The target was a bacterial protein of the DUF6228 family. Its binding site was made mostly of loops, with exposed aromatic and leucine side chains set among charged ones.

Target sequence: MVEEDKTSPAVHVGGGRPRAIKLCFHRLTRSFPEEQDDSMRDFLVTAHSEAVQIEVTVRPWAGDGLDVFLAELAEEFRGWNGARIWRSLERDLTLSAEHAGSHVQLTWGLHDRLPDDEWHFEATTDHAPGEAMRNLAIEMRTFLESEPLE

The starting design was an 84-residue minibinder: GYRLPLNEDVTVIVDVWREGGEVKVDAEVEYRGKDPLTKKEEFDVLEKLLVDVYYILRGYGLDEEERFHLAYKVLRMFVAKINQ

Predicted complex (target, then binder):
Amino acid sequence: MVEEDKTSPAVHVGGGRPRAIKLCFHRLTRSFPEEQDDSMRDFLVTAHSEAVQIEVTVRPWAGDGLDVFLAELAEEFRGWNGARIWRSLERDLTLSAEHAGSHVQLTWGLHDRLPDDEWHFEATTDHAPGEAMRNLAIEMRTFLESEPLE
Amino acid sequence: GYRLPLNEDVTVIVDVWREGGEVKVDAEVEYRGKDPLTKKEEFDVLEKLLVDVYYILRGYGLDEEERFHLAYKVLRMFVAKINQ
């Protein structure tokens, strides 16, 4: 039985090799359901391989969306110098992006979040520049704009 | 209240008190800048404010979910006031 809920939106990243880390963004939930603020959402990110199973809850602030960051990377398919950095406000999720010519390397950080931030886990996924990055950005936007579970 | 100097231009005054056994929060903003904060400046201030408020709330016997709700209430007050 596949563990993903086929009726719930999700984004899957990585897993292109048998031993690769696979990330899943899923279970979008309203942060403040009683306050009717639909701009604030929580979601789960899992990182999974044969050796690893980690899960964090991510609470992004609406002003710097992960989907917007990914879309900007996709627009620069020809490349950029150095690392481009995104983080959630509480630093439960971080993303560092480097353009390595033939591909984009995304390094995802899953964290114990602020203020403690006592541990983190990093995994790198590789993506073709251009269309693959654009598709990831679109998938993330679709997920973040989807109907939250509750 | 707790006076939080977040950068050269932004100070937030956070009040925390109990009312009928429930912890309440309020925030006032002192802004000394000439121009509105950029999106990056606002994000950096929000992060620093969040951290300071979490530390303050640890002193009130609240569990993690309660601290989350109250801290973000303070952040929303800040955003509302800085954008007026």

Two binder helices met the site. The first ran past target Arg87, Leu89 and Leu114, while the second faced target Phe32, Arg59 and Trp61. Nothing here was measured: the structures were predicted, and every binding outcome was inferred from them. Each set of mutations was made on the best design so far, the working design, and compared with it.

## Design 1: Y55F/E65Y

Y55F/E65Y gave a predicted gain and became the working design. Binder Glu65 had only grazed target Arg59, whereas Tyr65 lay against target Phe32 and Glu34 and hydrogen-bonded to the latter. Binder position 55 kept its contact with target Pro115, and binder Arg76 gained a salt bridge to target Asp38. The new ring probably helped, although neither mutation was tested alone.

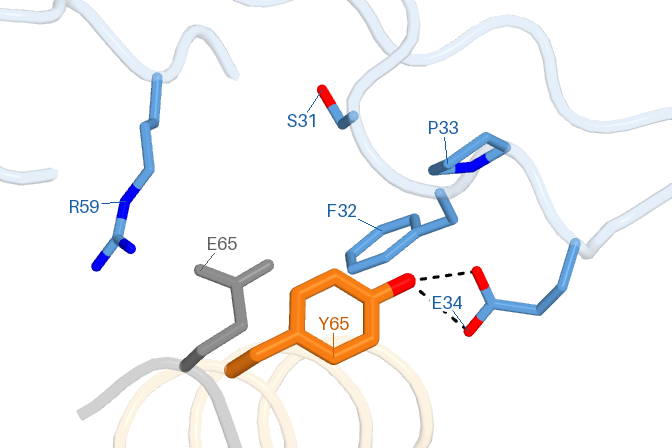
E65Y beside target Phe32 and Glu34, with the old side chain gray, the new one orange and target residues blue. Dashes in these pictures mark polar contacts in a single prediction; the text counts only contacts that most of the models share.

## Design 2: F68R

F68R was predicted to strengthen binding and was carried forward. Like the phenylalanine, binder Arg68 rested on target Phe32 and Arg59, but it added salt bridges to target Asp42 and Glu90. Arginine offers both a long stem for packing and a charged tip, and reaching two acids apparently outweighed repulsion from the target's nearby Arg59.

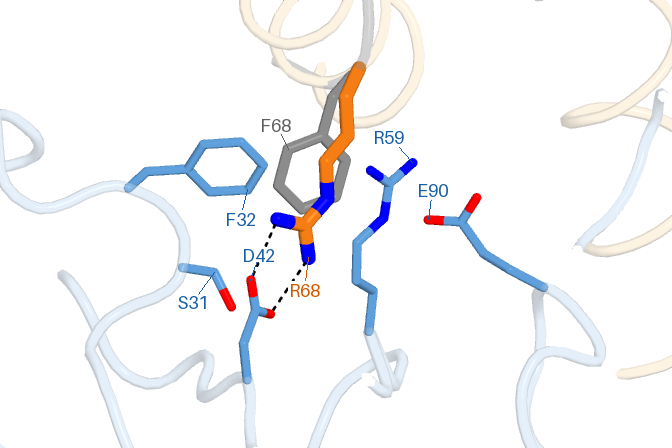
F68R among target Phe32, Asp42, Arg59 and Glu90.

## Design 3: L46D/Y54V

L46D/Y54V came out far behind in the prediction. Binder Asp46 lost the leucine's packing against target Trp61, and binder Val54 could not reproduce the tyrosine's hydrogen bonds to target Arg59 and Glu90. Either the hydrophobic or the polar loss could have been responsible.

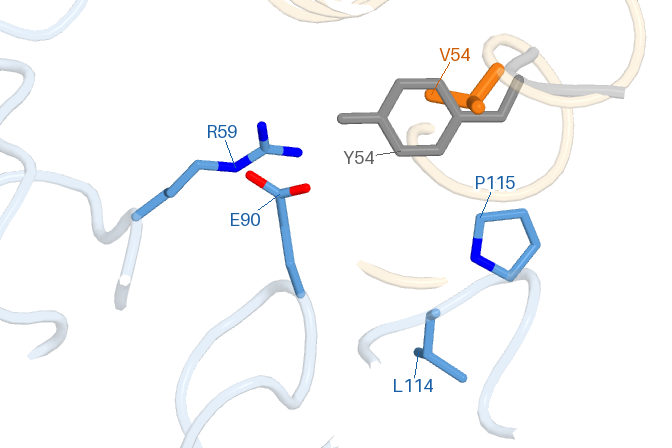
Y54V near target Arg59, Glu90 and Pro115.

## Design 4: F43H/E47T

F43H/E47T made a better predicted binder, which became the working design. Binder His43 gave up the phenylalanine's contact with target Leu89 but added a hydrogen bond to target Asp64. Binder Thr47 exchanged a salt bridge with target Arg87 for hydrogen bonds to that residue and the target's Leu89 backbone. Binder Tyr72 and Leu75 also settled against that leucine, suggesting that the smaller polar pair allowed a closer fit.

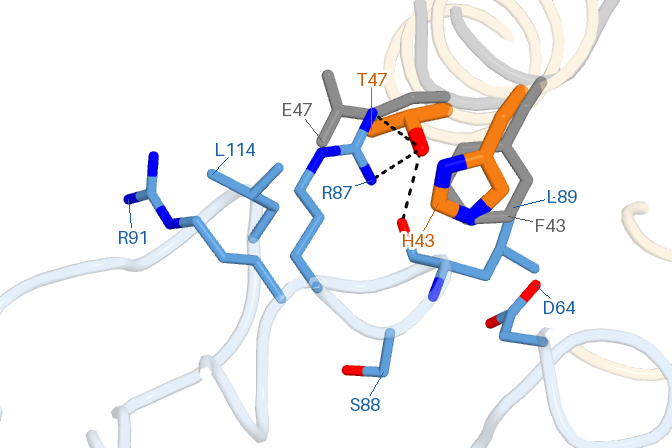
F43H/E47T beside target Asp64, Arg87 and Leu89.

## Design 5: H43R/Y65E

H43R/Y65E brought a large predicted loss. Binder Arg43 formed a salt bridge with target Asp64 but placed its positive charge near target Arg87. Binder Glu65 lost the tyrosine's hold on target Phe32 and Glu34. Repulsion and lost packing may both have contributed.

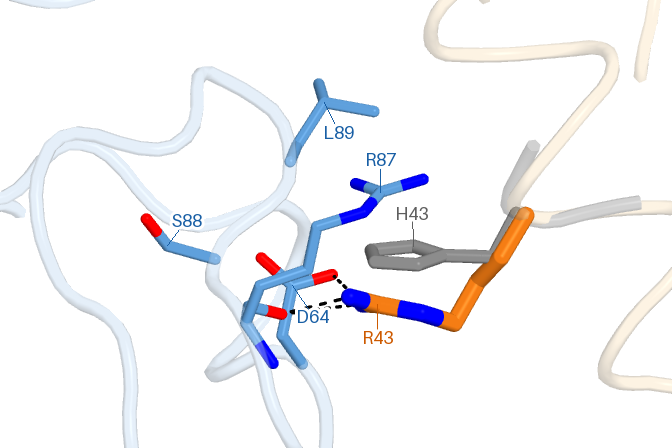
H43R near target Asp64 and Arg87.

## Design 6: H43W/T47N

H43W/T47N was predicted to weaken binding sharply. Binder Trp43 reached target Trp61 and Leu89 but lacked the hydrogen bond to target Asp64, and binder Asn47 kept neither of the threonine's hydrogen bonds. Binder Asp44 also lost its salt bridge to target Arg87. Extra bulk seemed a poor substitute for these polar links.

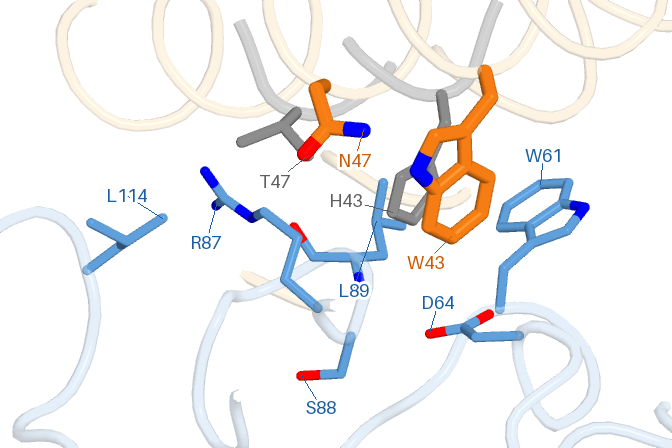
H43W/T47N among target Trp61, Asp64, Arg87 and Leu89.

## Design 7: H43F/A80K

H43F/A80K was a poorer predicted binder. Binder Phe43 touched more target residues than histidine had, but could not hydrogen-bond to target Asp64. Binder position 80 made no lasting target contact before or after, so the missing bond was the likelier cause, though an indirect effect of the lysine remained possible.

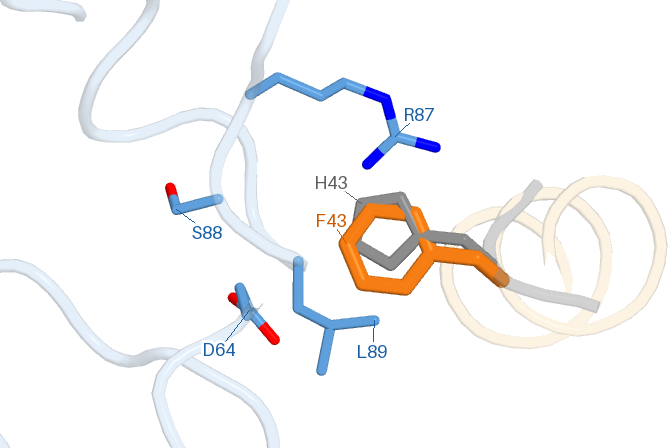
H43F beside target Asp64, Arg87, Ser88 and Leu89.

## Design 8: L50K/Y54K

L50K/Y54K was predicted to diminish binding greatly. Both lysines formed salt bridges with target Glu90, yet both sat near the positive target Arg59. Binder Leu50's packing against target Leu89 vanished, as did binder Tyr72's hydrogen bonds. The new charges probably disturbed a region better served by neutral side chains.

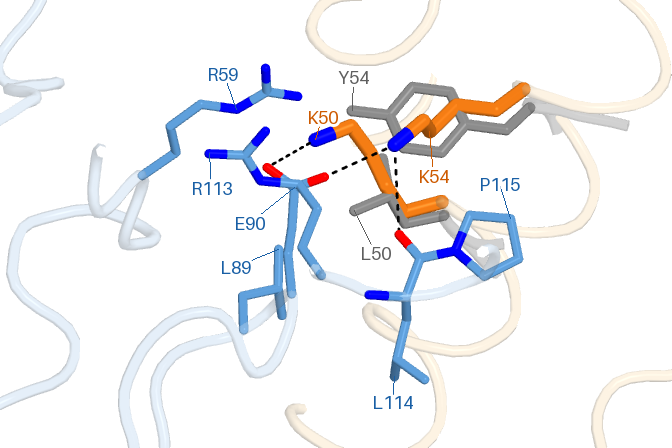
L50K/Y54K near target Arg59, Leu89 and Glu90.

## Design 9: L46F/R68Y

L46F/R68Y came out behind in the prediction. Binder Phe46 stayed on target Trp61 and also reached target Leu89. Binder Tyr68 retained packing and hydrogen-bonded to target Ser31 and Asp42, but lost both of the arginine's salt bridges. As in design 2, positive charge appeared valuable at this position.

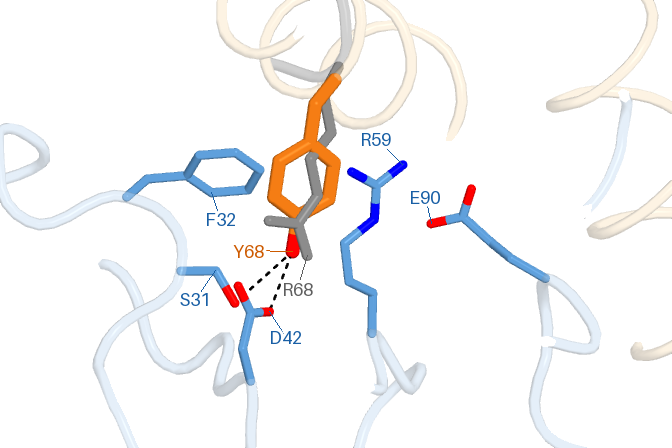
R68Y among target Ser31, Phe32, Asp42 and Glu90.

## Design 10: L50V/L75E

A large predicted loss followed L50V/L75E. Both binder leucines had touched target Leu89, while their replacements met only target Trp61. Binder Tyr72 again lost its hydrogen bonds. Shortening one side chain and charging the other plausibly disrupted the hydrophobic center of the interface.

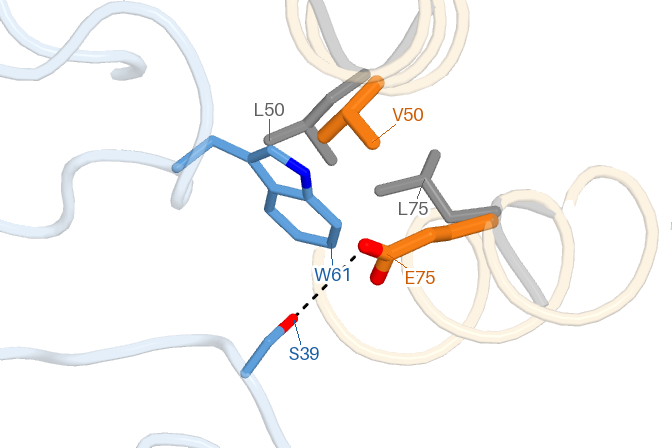
L50V/L75E near target Ser39 and Trp61, with the old binder laid onto the new pose.

## Design 11: L50F/Y72M

L50F/Y72M made a much poorer predicted binder. Both replacements kept their predecessors' packing partners, but binder Met72 had no hydroxyl to bond with target Glu90 or the target's Arg59 backbone. Binder Tyr54 lost its hydrogen bonds to those residues too. Packing alone seemed insufficient, although the larger Phe50 may also have crowded the binder's face.

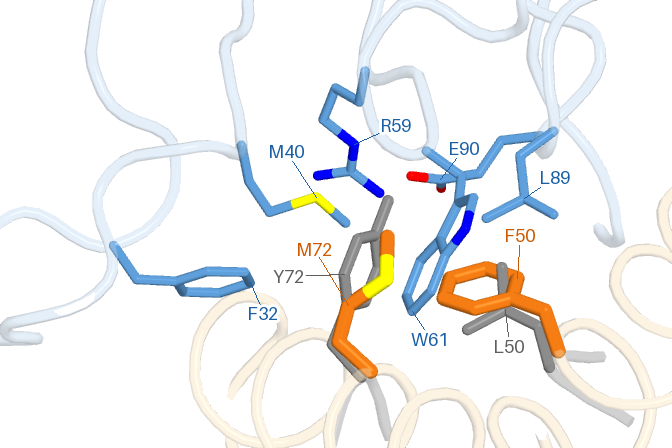
L50F/Y72M among target Arg59, Trp61, Leu89 and Glu90.

## Design 12: D44S/F55L

D44S/F55L left predicted binding about the same and was not adopted. Binder Ser44 gave up the salt bridge to target Arg87, and binder Leu55 took over the ring's contact with target Pro115. Neither that bridge nor an aromatic ring there appeared essential.

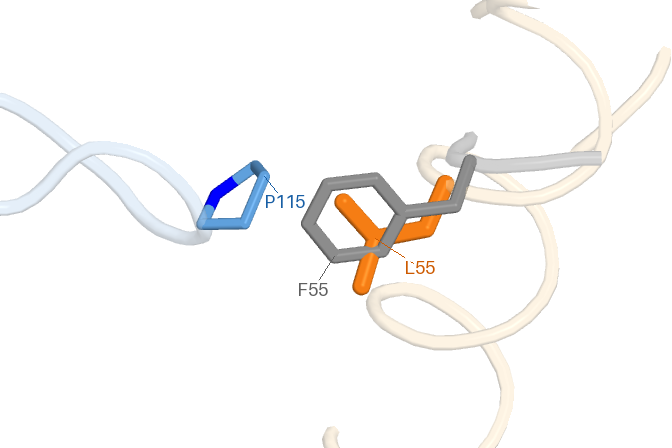
F55L beside target Pro115.

## Design 13: V51I

V51I came out roughly level in the prediction, so the working design kept valine. Both side chains rested on target Leu114, and the extra carbon found no new partner.

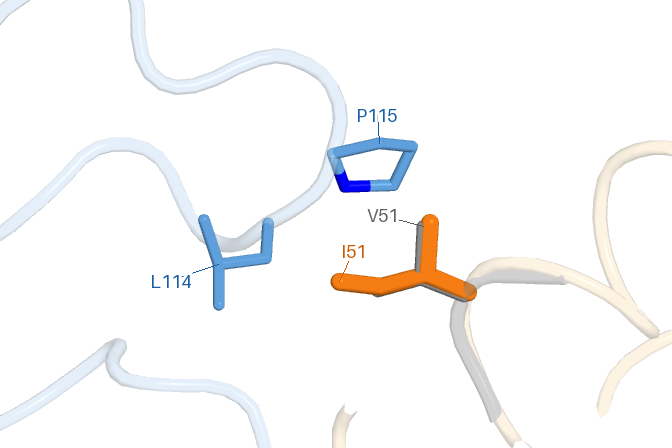
V51I near target Leu114 and Pro115.

## Design 14: H43E/E64W

H43E/E64W fell far behind in the prediction. Binder Glu43 lost the hydrogen bond to target Asp64, which would be expected to repel another acid. Binder Trp64 touched target Arg113 but sacrificed the glutamate's salt bridge to target Arg59, and binder Tyr54 also lost its bond to Arg59. Either mutation could have been costly.

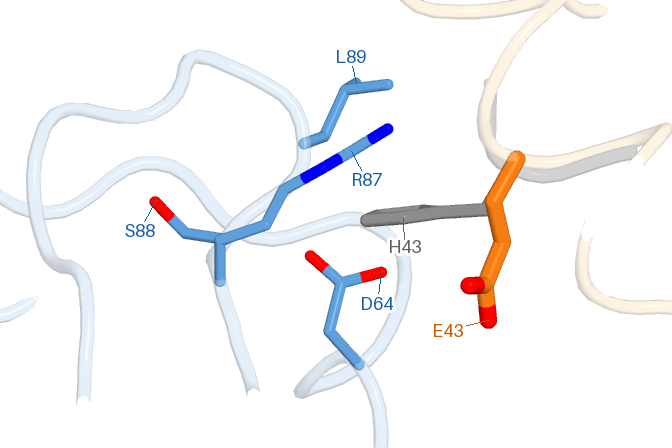
H43E near target Asp64 and Arg87.

## Design 15: Y65R/R76I

Predicted binding was essentially unchanged by Y65R/R76I, and the working design stood. Binder Arg65 replaced the tyrosine's contacts with a salt bridge to target Glu34 and a hydrogen bond to the target's Ser31 backbone. Binder Ile76 lost the salt bridge to target Asp38. The mutations may each have been harmless, or their effects may have canceled.

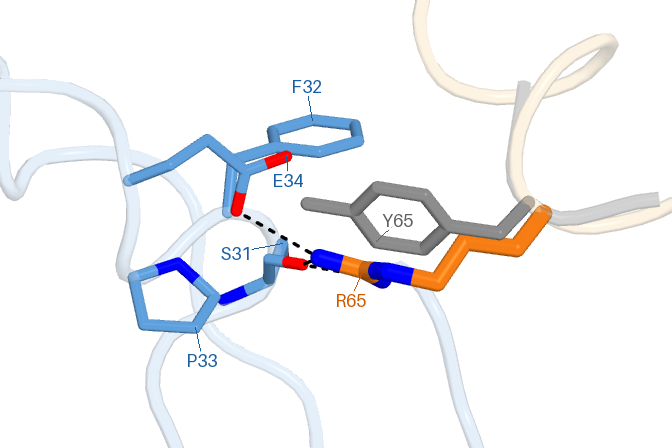
Y65R beside target Ser31, Phe32 and Glu34.

## Design 16: L46F/L50Q

L46F/L50Q was predicted to weaken binding. Binder Phe46 again added contact with target Leu89, but binder Gln50 only brushed target Leu89 and Glu90, where leucine had packed. Binder Tyr72 lost its hydrogen bonds, as it had in designs with lysine or valine at position 50, suggesting that binder Leu50 helped hold it in place.

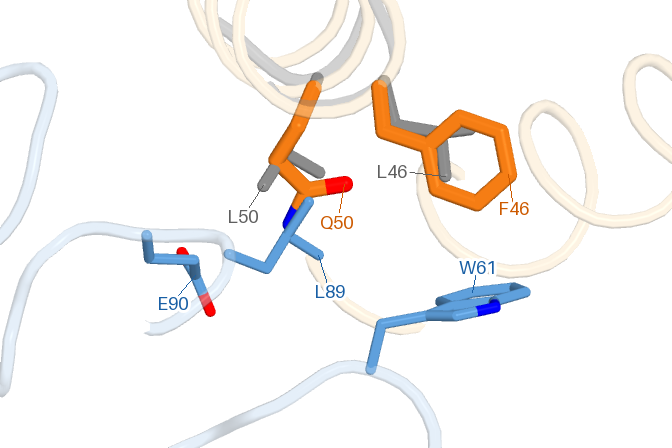
L46F/L50Q near target Trp61, Leu89 and Glu90.

## Design 17: R68Q/R76I

R68Q/R76I produced a large predicted loss. Binder Gln68 still touched target Phe32 and hydrogen-bonded to target Arg59, but the two mutations removed salt bridges to target Asp38, Asp42 and Glu90. Because R76I had been tolerated in design 15, albeit with a different partner, losing binder Arg68 was the likelier cause.

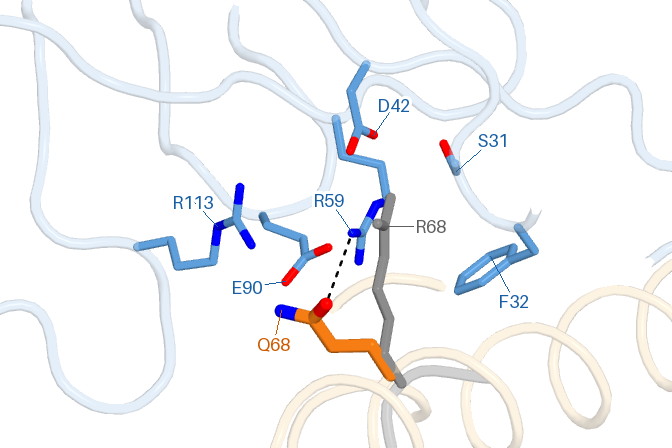
R68Q among target Phe32, Asp42, Arg59 and Glu90.

## What the predictions favored

Design 4 was the best overall, carrying F43H/E47T/Y55F/E65Y/F68R. It was a far better predicted binder than the starting design, and its interface was modeled with confidence.

Final sequence: GYRLPLNEDVTVIVDVWREGGEVKVDAEVEYRGKDPLTKKEEHDVLTKLLVDVYFILRGYGLDEYERRHLAYKVLRMFVAKINQ

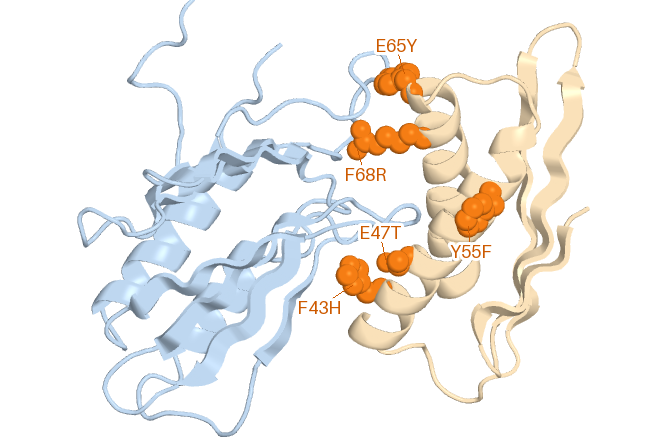
The whole final complex, with the target pale blue, the binder pale orange and side chains that differ from the start as orange spheres.

The predictions favored a hydrophobic center, with binder Leu46, Leu50 and Leu75 covering target Trp61 and Leu89. Beside it, binder Tyr54 and Tyr72 supplied hydrogen bonds to target Arg59 and Glu90. Arginine at binder position 68, the only gain isolated by a single mutation, paired with target Asp42 and Glu90. Near target Asp64 and Arg87, the preferred binder pair was compact and polar: His43 and Thr47.

The edges allowed more choice. Binder position 65 accepted tyrosine or arginine against target Glu34, binder positions 51 and 55 took alternative hydrophobic side chains, and the salt bridges from binder positions 44 and 76 appeared dispensable.

Judging from paired mutations, the predictions disfavored charged or polar replacements for the binder's central leucines, removal of the hydroxyl-bearing rings at 54 and 72, a neutral residue at 68, and charged or larger aromatic residues at 43. New salt bridges did not rescue designs that had lost packing or hydrogen bonds across the center.